# Substitutions in a nanobody directed at an FMN reductase-like protein

A glycine on a helix of the target, an NADPH-dependent FMN reductase-like domain-containing protein, leaves room for binder side chains to approach the helical backbone. Leucines, arginines and a glutamate surround it, and the starting binder, a nanobody (VHH), reaches it with a phenylalanine from each CDR loop. All structures and outcomes here come from computation, and none has been measured in an assay.

Target sequence: MNIVIIAGSNRKGATSTRLAEYVEGLIKEQHANVKLFDLYRSPVPFYSTDQPYSDHAALKELKQAVLNADGIILATPEYHGSISGVLKNALDHLSQEHFGNKPVLSMSSSGGAVGVSSLQQLQAIVRNLHGINMPEWISIGGEQRNWFEPGGSGVGHDMEVRIRRALGAFLEFTQRLAVKV

Starting nanobody: QVQLQESGGGLVQAGGSLRLSCTTSGFTSPFSVLSWFRQAPGEEREFVGEILTFGAPARYADSVKGRFTISRDNAKNTFYLQMNSLKTEDTAVYYCARMSFLELMLGGESYLPWGQGTQVTVSS

The two are predicted to dock like this:
Amino acid sequence: MNIVIIAGSNRKGATSTRLAEYVEGLIKEQHANVKLFDLYRSPVPFYSTDQPYSDHAALKELKQAVLNADGIILATPEYHGSISGVLKNALDHLSQEHFGNKPVLSMSSSGGAVGVSSLQQLQAIVRNLHGINMPEWISIGGEQRNWFEPGGSGVGHDMEVRIRRALGAFLEFTQRLAVKV
Amino acid sequence: QVQLQESGGGLVQAGGSLRLSCTTSGFTSPFSVLSWFRQAPGEEREFVGEILTFGAPARYADSVKGRFTISRDNAKNTFYLQMNSLKTEDTAVYYCARMSFLELMLGGESYLPWGQGTQVTVSS
């Protein structure tokens, strides 16, 4: 079972990237294959129908990682009530070929209490790409962001249980769809 | 059909130890909450403790914390309740329960059908 995580921030040390890394670690505990694609480390060009992209290494890697994935995890900061521009741009390069019939787990981080607006917009984008939105999502906001800082207190028990439940449901659903007769 | 079978109950003196087993038959989710409950005569069924098959530390009711430990053997579809420093108030029928994370996410809060349980009797 192959999982891809797209970390949709272009800011060094972003909370949403640290959340993606935390989730990557939990998936590795289950011995599942996971690829974290970090848009800060591997930016992709602006989407345009006027340009050939056949030679762009980061874009080829992104497309191949999503194509080979059985399940997709999207992490984004909340910017102006929406997802990051770099995540939207990366998604504009992708299609039903990459997302079709695959479970998608959405995750966000917000300076406010929770990043619900960005998660709702991700549902619409994923639906348009023919992905299957998981009913549960992961949202980190307010003081919860401190849990992911270096030297922070770590994720509290209740939040860890919520993350593991959402992630475990996603992994099981992904496994069931990958093992089709 | 998925079914749960409790075993390992018996009579034990206060201060003693006992280990209960819960074995599942049929297909089970690899991502589940595994729980122990107990019921004394004339009382409502009460939570004892739970563990996730997907990491996280076990959680226990205050009345048993530090004395009881839940563990699992995924290869045998079995999980255990190790009961130490038993007290007369621990006397009850013990039940195991299991529910997948996927079922919880889909709005299901029903555990699998309860079995007959296993009797634990602690004498002083």

Residues are numbered sequentially along each chain, not by an antibody scheme. Each mutant is built on and compared with the working design, the best found up to that point.

(1) F31L+F54V+F101L replaces the binder rings around target Gly168. Phe31 also touches target Gln30, Leu171 and Glu172; Phe54 lies against target Leu26, Gln30, Arg164, Leu167 and Leu171; and Phe101 meets target Arg164, Arg165 and Ala169. Predicted binding is far weaker, and no reliable pose emerges. Shrinking all three probably leaves the helix poorly covered, though no single substitution can be blamed.

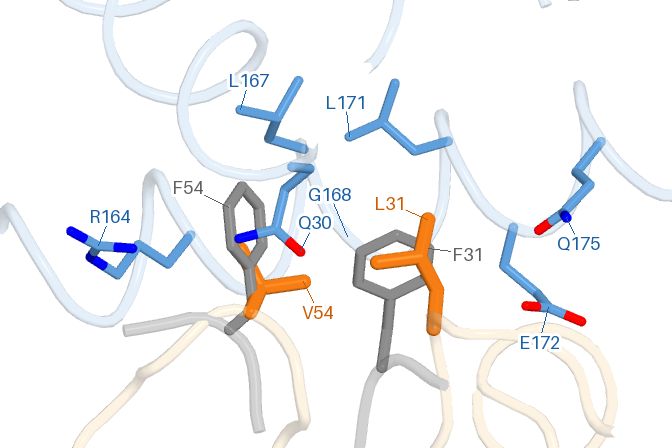
F54V and F31L near target Gln30, Gly168 and Leu171, with old side chains in gray, new ones in orange and target residues in blue. In every panel, a dashed line is a polar contact in that particular model; some don't hold up in repeat predictions, and the text doesn't count them.

(2) G55K puts a long, cationic side chain on a CDR2 glycine that grazes target Arg164. The modelled interface deteriorates sharply, leaving the nanobody's placement uncertain. Lysine may crowd or repel the arginine, or the loop may need a backbone shape that glycine adopts most easily.

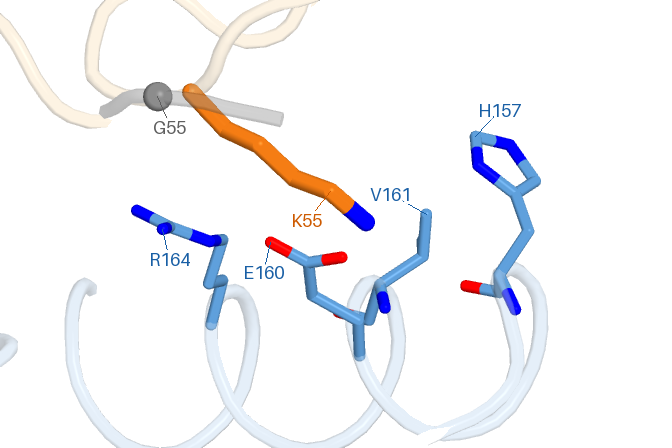
G55K, laid onto the working design's pose, with target Glu160, Val161 and Arg164.

(3) F31L+F54V shrinks the two rings that share target Gln30, Gly168 and Leu171, while keeping binder Phe101. The pair is computed to be strongly unfavorable, again without a dependable pose. These substitutions therefore suffice for a loss like that of the first mutant, plausibly by loosening the packing around target Leu171.

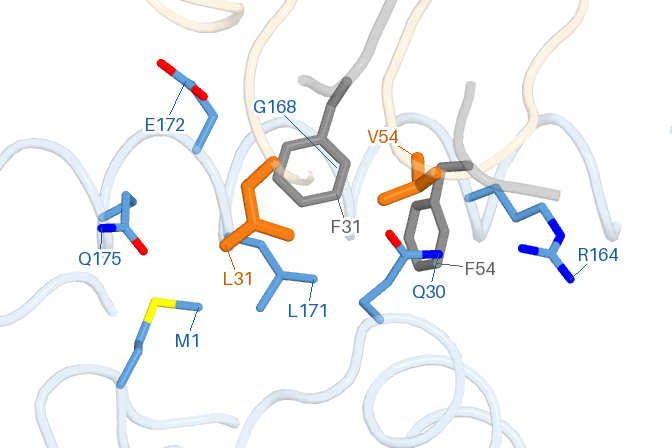
F54V and F31L beside target Gln30, Arg164, Gly168 and Leu171.

(4) S29N+G55W+S100Y alters every CDR. Binder Ser29 hydrogen-bonds to target Glu172, which binder Ser100 brushes, and binder Gly55 sits by target Arg164. Predicted binding is much weaker, and the complex cannot be modelled with confidence. Each new side chain is larger, so crowding is likely, but its source is unresolved.

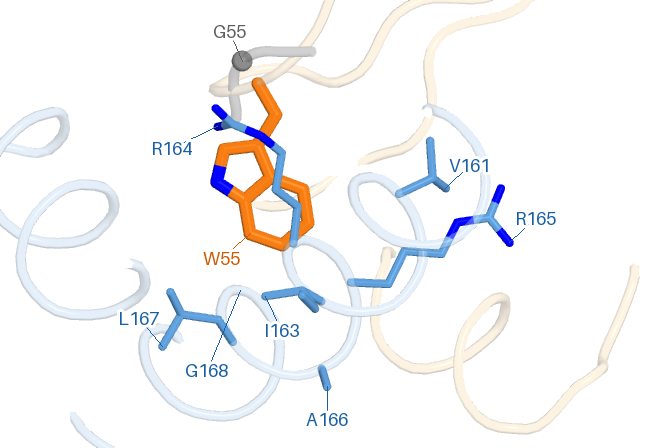
G55W, superimposed on the working design's pose, among target Arg164, Arg165 and Leu167.

(5) L102T exchanges a CDR3 leucine resting on target Glu172 for a shorter, polar residue. The modelled interface deteriorates greatly, and no trustworthy contacts can be read from it. Leucine can cover the aliphatic part of a glutamate, and threonine probably lacks the reach to do so.

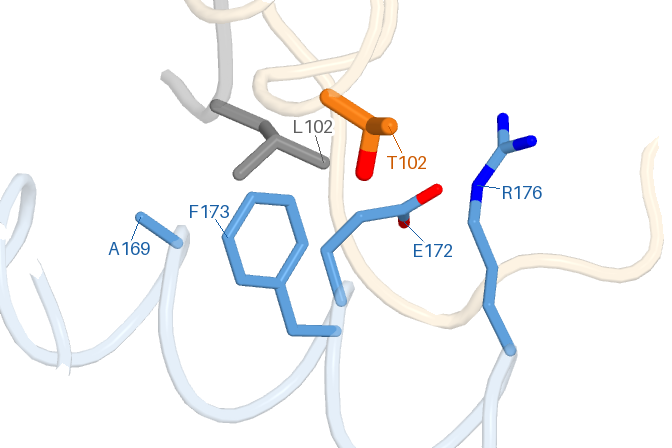
L102T with target Ala169, Glu172, Phe173 and Arg176.

(6) M105A trims a CDR3 methionine that touches target Ala169 and the target loop of Met134, Pro135 and Glu136. Predicted binding is stronger, and this mutant becomes the working design. Ala105 retains only the contact with target Glu136, while binder Pro30 now meets target Glu172. Less bulk against the loop may let the nanobody settle better on the helix.

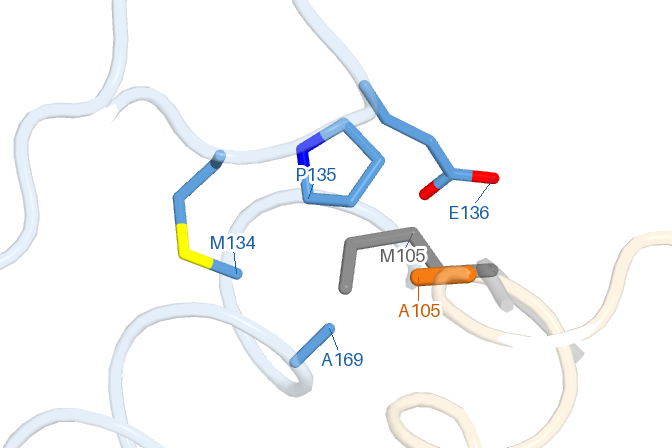
M105A beside target Met134, Pro135, Glu136 and Ala169.

(7) F101L+A105M shrinks the ring lying on target Arg164, Arg165, Gly168 and Ala169, and restores methionine in place of the alanine beside target Glu136. Predicted binding is essentially unchanged, so the working design stands. Leu101 gives up target Arg164, Met105 regains target Pro135 and Ala169, and binder Pro30 and Leu52 leave target Glu172 and Val161, respectively. Since alanine alone is preferred to methionine, Leu101 may be offsetting the cost of the reversion.

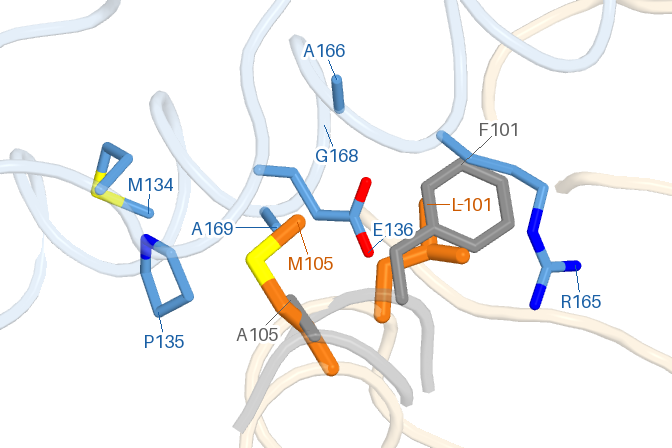
F101L and A105M with target Pro135, Glu136, Arg165 and Ala169.

(8) S29E places an acid where the CDR1 serine hydrogen-bonds to target Glu172. It is computed to be highly unfavorable, and the pose becomes unreliable. The likely cause is that a hydrogen-bond donor gives way to a carboxylate, which faces another negative charge.

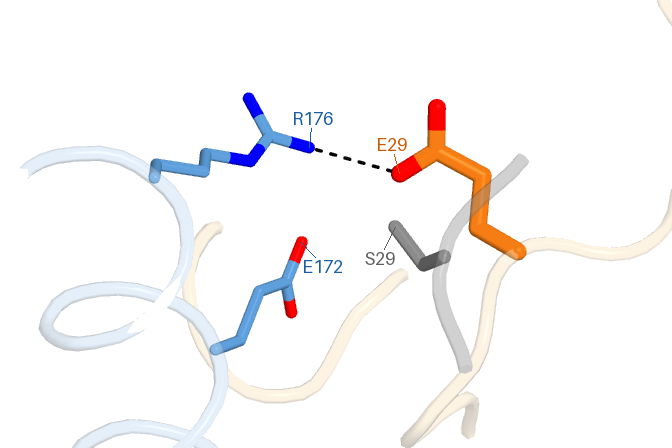
S29E near target Glu172 and Arg176.

(9) F31I changes only the CDR1 ring, which at this stage touches target Gln30, Gly168 and Leu171. Predicted binding is far weaker, with no well-defined arrangement of the partners. A flat ring probably fits over the glycine in a way that branched isoleucine cannot, which would also agree with both F31L mutants.

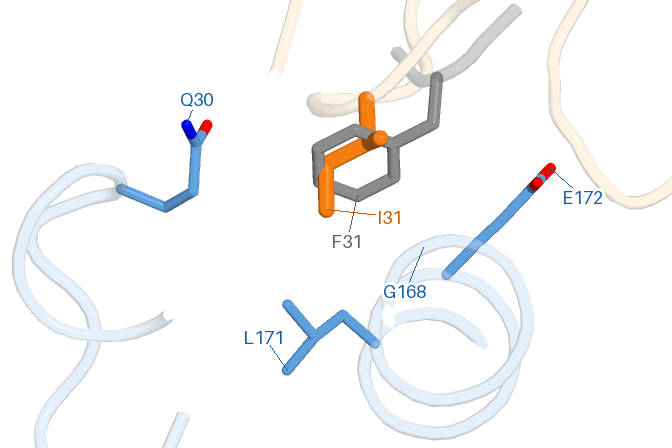
F31I with target Gln30, Gly168, Leu171 and Glu172.

(10) F54L+A56G reduces two CDR2 residues. Phe54 spans the target's leucine patch and makes a backbone hydrogen bond to target Arg164, while Ala56 touches target Glu160. The modelled interface improves, and both substitutions are carried forward. Leu54 keeps that bond and its contacts with target Gln30 and Arg164, Gly56 only skims the surface, and binder Pro57 gains target Glu160 and Val161. The loop may be reseating itself, although the two contributions cannot be separated.

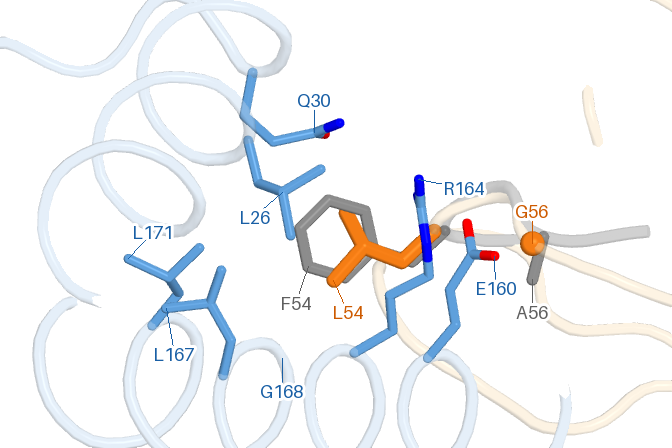
F54L and A56G among target Gln30, Glu160, Arg164 and Leu167.

(11) R59K+F101L replaces a CDR2 arginine lying against target His157, together with the CDR3 ring on target Arg164, Arg165, Gly168 and Ala169. The combination is computed to be favorable and becomes the working design. Lys59 has no lasting contact, Leu101 holds all its predecessor's partners except target Arg164, and binder Pro30 and Leu52 lose target Glu172 and Val161. These losses do not explain the gain.

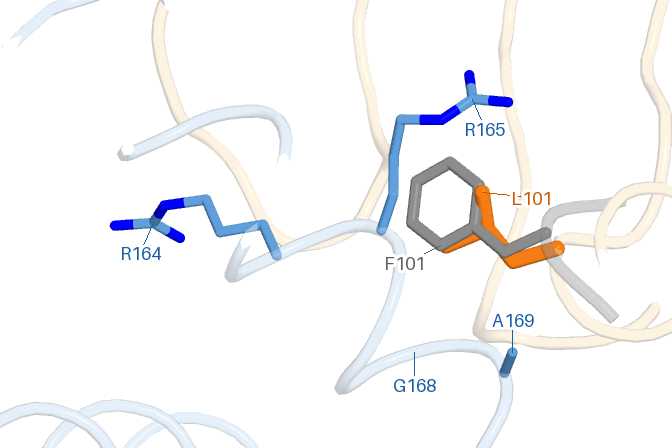
F101L beside target Arg164, Arg165, Gly168 and Ala169.

(12) S29E is now made in this altered background, where binder Ser29 still hydrogen-bonds to target Glu172. The modelled interface deteriorates severely and yields no credible pose. The same result in two backgrounds points to a local cause, probably the lost bond and repulsion between acids.

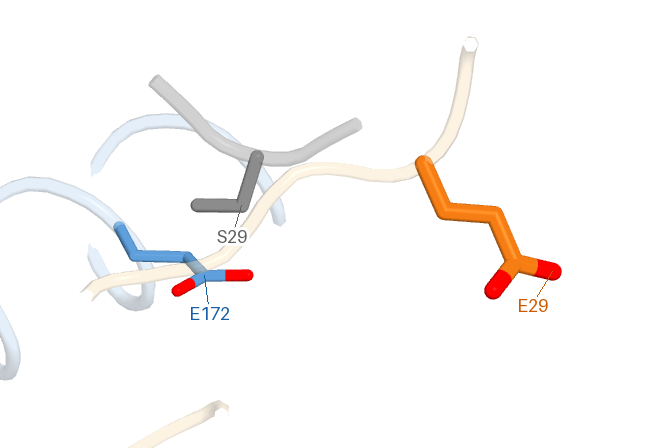
S29E, placed on the working design's pose, with target Glu172.

(13) P57V replaces the CDR2 proline that rests on target His157, Glu160 and Val161. Predicted binding is much weaker. Val57 touches target Glu160 and Arg164 but loses His157 and Val161, while binder Leu52 and Leu54 pick up target Val161 and Leu167, respectively. These new contacts evidently do not compensate, perhaps because proline's ring also fixes the shape of the loop.

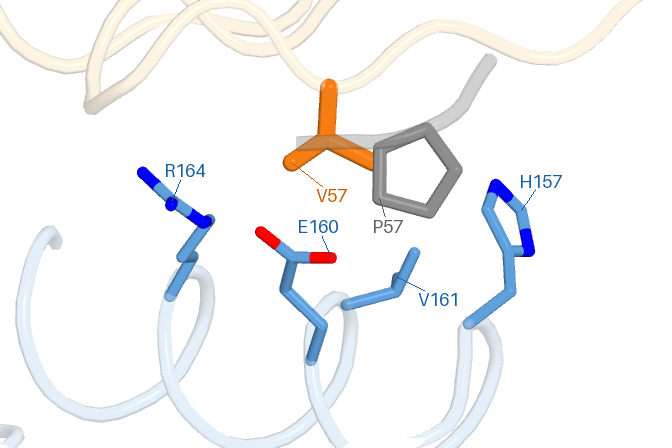
P57V with target His157, Glu160, Val161 and Arg164.

(14) G56R introduces arginine at a CDR2 glycine in light contact with target Glu160 and Arg164. The substitution is computed to be very unfavorable, and the binding mode becomes uncertain. A salt bridge to the glutamate is conceivable, but bulk and the neighboring positive charge probably dominate at a position that accommodates alanine or glycine.

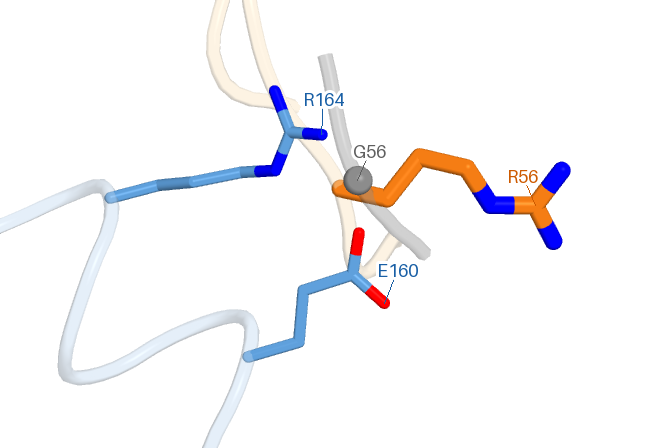
G56R, overlaid on the working design's pose, near target Glu160 and Arg164.

(15) K59T+M99I+S110D changes one CDR2 and two CDR3 residues, none in sustained contact with the target. Predicted binding is stronger, and all three are kept. Thr59 lightly touches target His157 and Val161, Ile99 and Asp110 remain without stable contacts, and binder Leu101 gains a backbone hydrogen bond to target Glu172. An indirect adjustment of the loops is plausible, but cannot be assigned to one substitution.

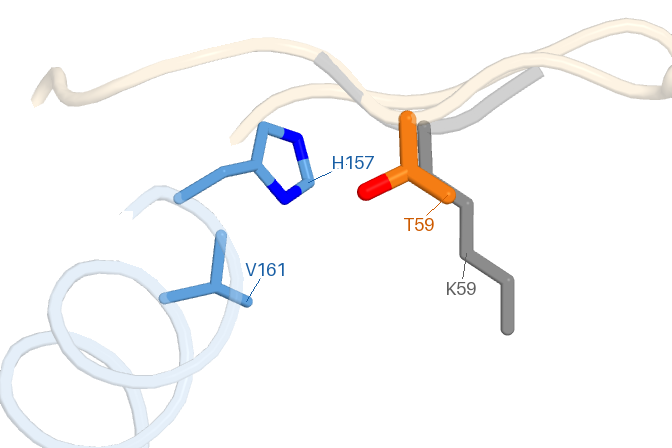
K59T beside target His157 and Val161.

The best design overall is this last mutant, which carries F54L+A56G+R59T+M99I+F101L+M105A+S110D relative to the start. Its predicted binding is far stronger than that of the starting nanobody, and its interface is modelled with confidence.

Final nanobody: QVQLQESGGGLVQAGGSLRLSCTTSGFTSPFSVLSWFRQAPGEEREFVGEILTLGGPATYADSVKGRFTISRDNAKNTFYLQMNSLKTEDTAVYYCARISLLELALGGEDYLPWGQGTQVTVSS

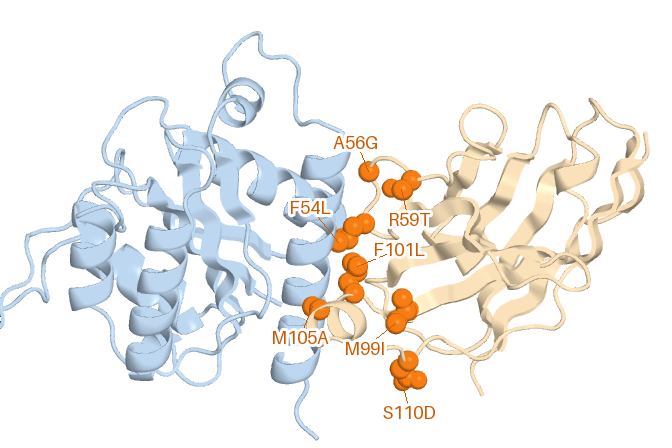
The final complex, with the target in pale blue, the binder in pale orange and side chains that differ from the start as orange spheres.

The predictions favor a binder that offers hydrogen-bond donors to target Glu172 and covers target Gly168 with nonpolar side chains. In the final model, binder Ser29 and Ser100 bond to the glutamate, as do the backbones of Leu101 and Leu102. The glycine is covered by binder Phe31, which appears to need its ring, and by positions 54 and 101, where leucine serves. Leucine is also preferred to threonine at binder position 102, from which it reaches target Phe173 and Arg176.

Toward the other end of the helix, the predictions favor binder Pro57 against target His157, Glu160 and Val161, with backbone hydrogen bonds from binder Leu54 and Ala58 to target Arg164 and His157. Small residues suit binder positions 55 and 56, and also position 105 beside target Glu136. The changes to avoid in the binder are an acid at 29, a branched aliphatic residue at 31, large or cationic side chains at 55 and 56, valine at 57, and a short polar residue at 102.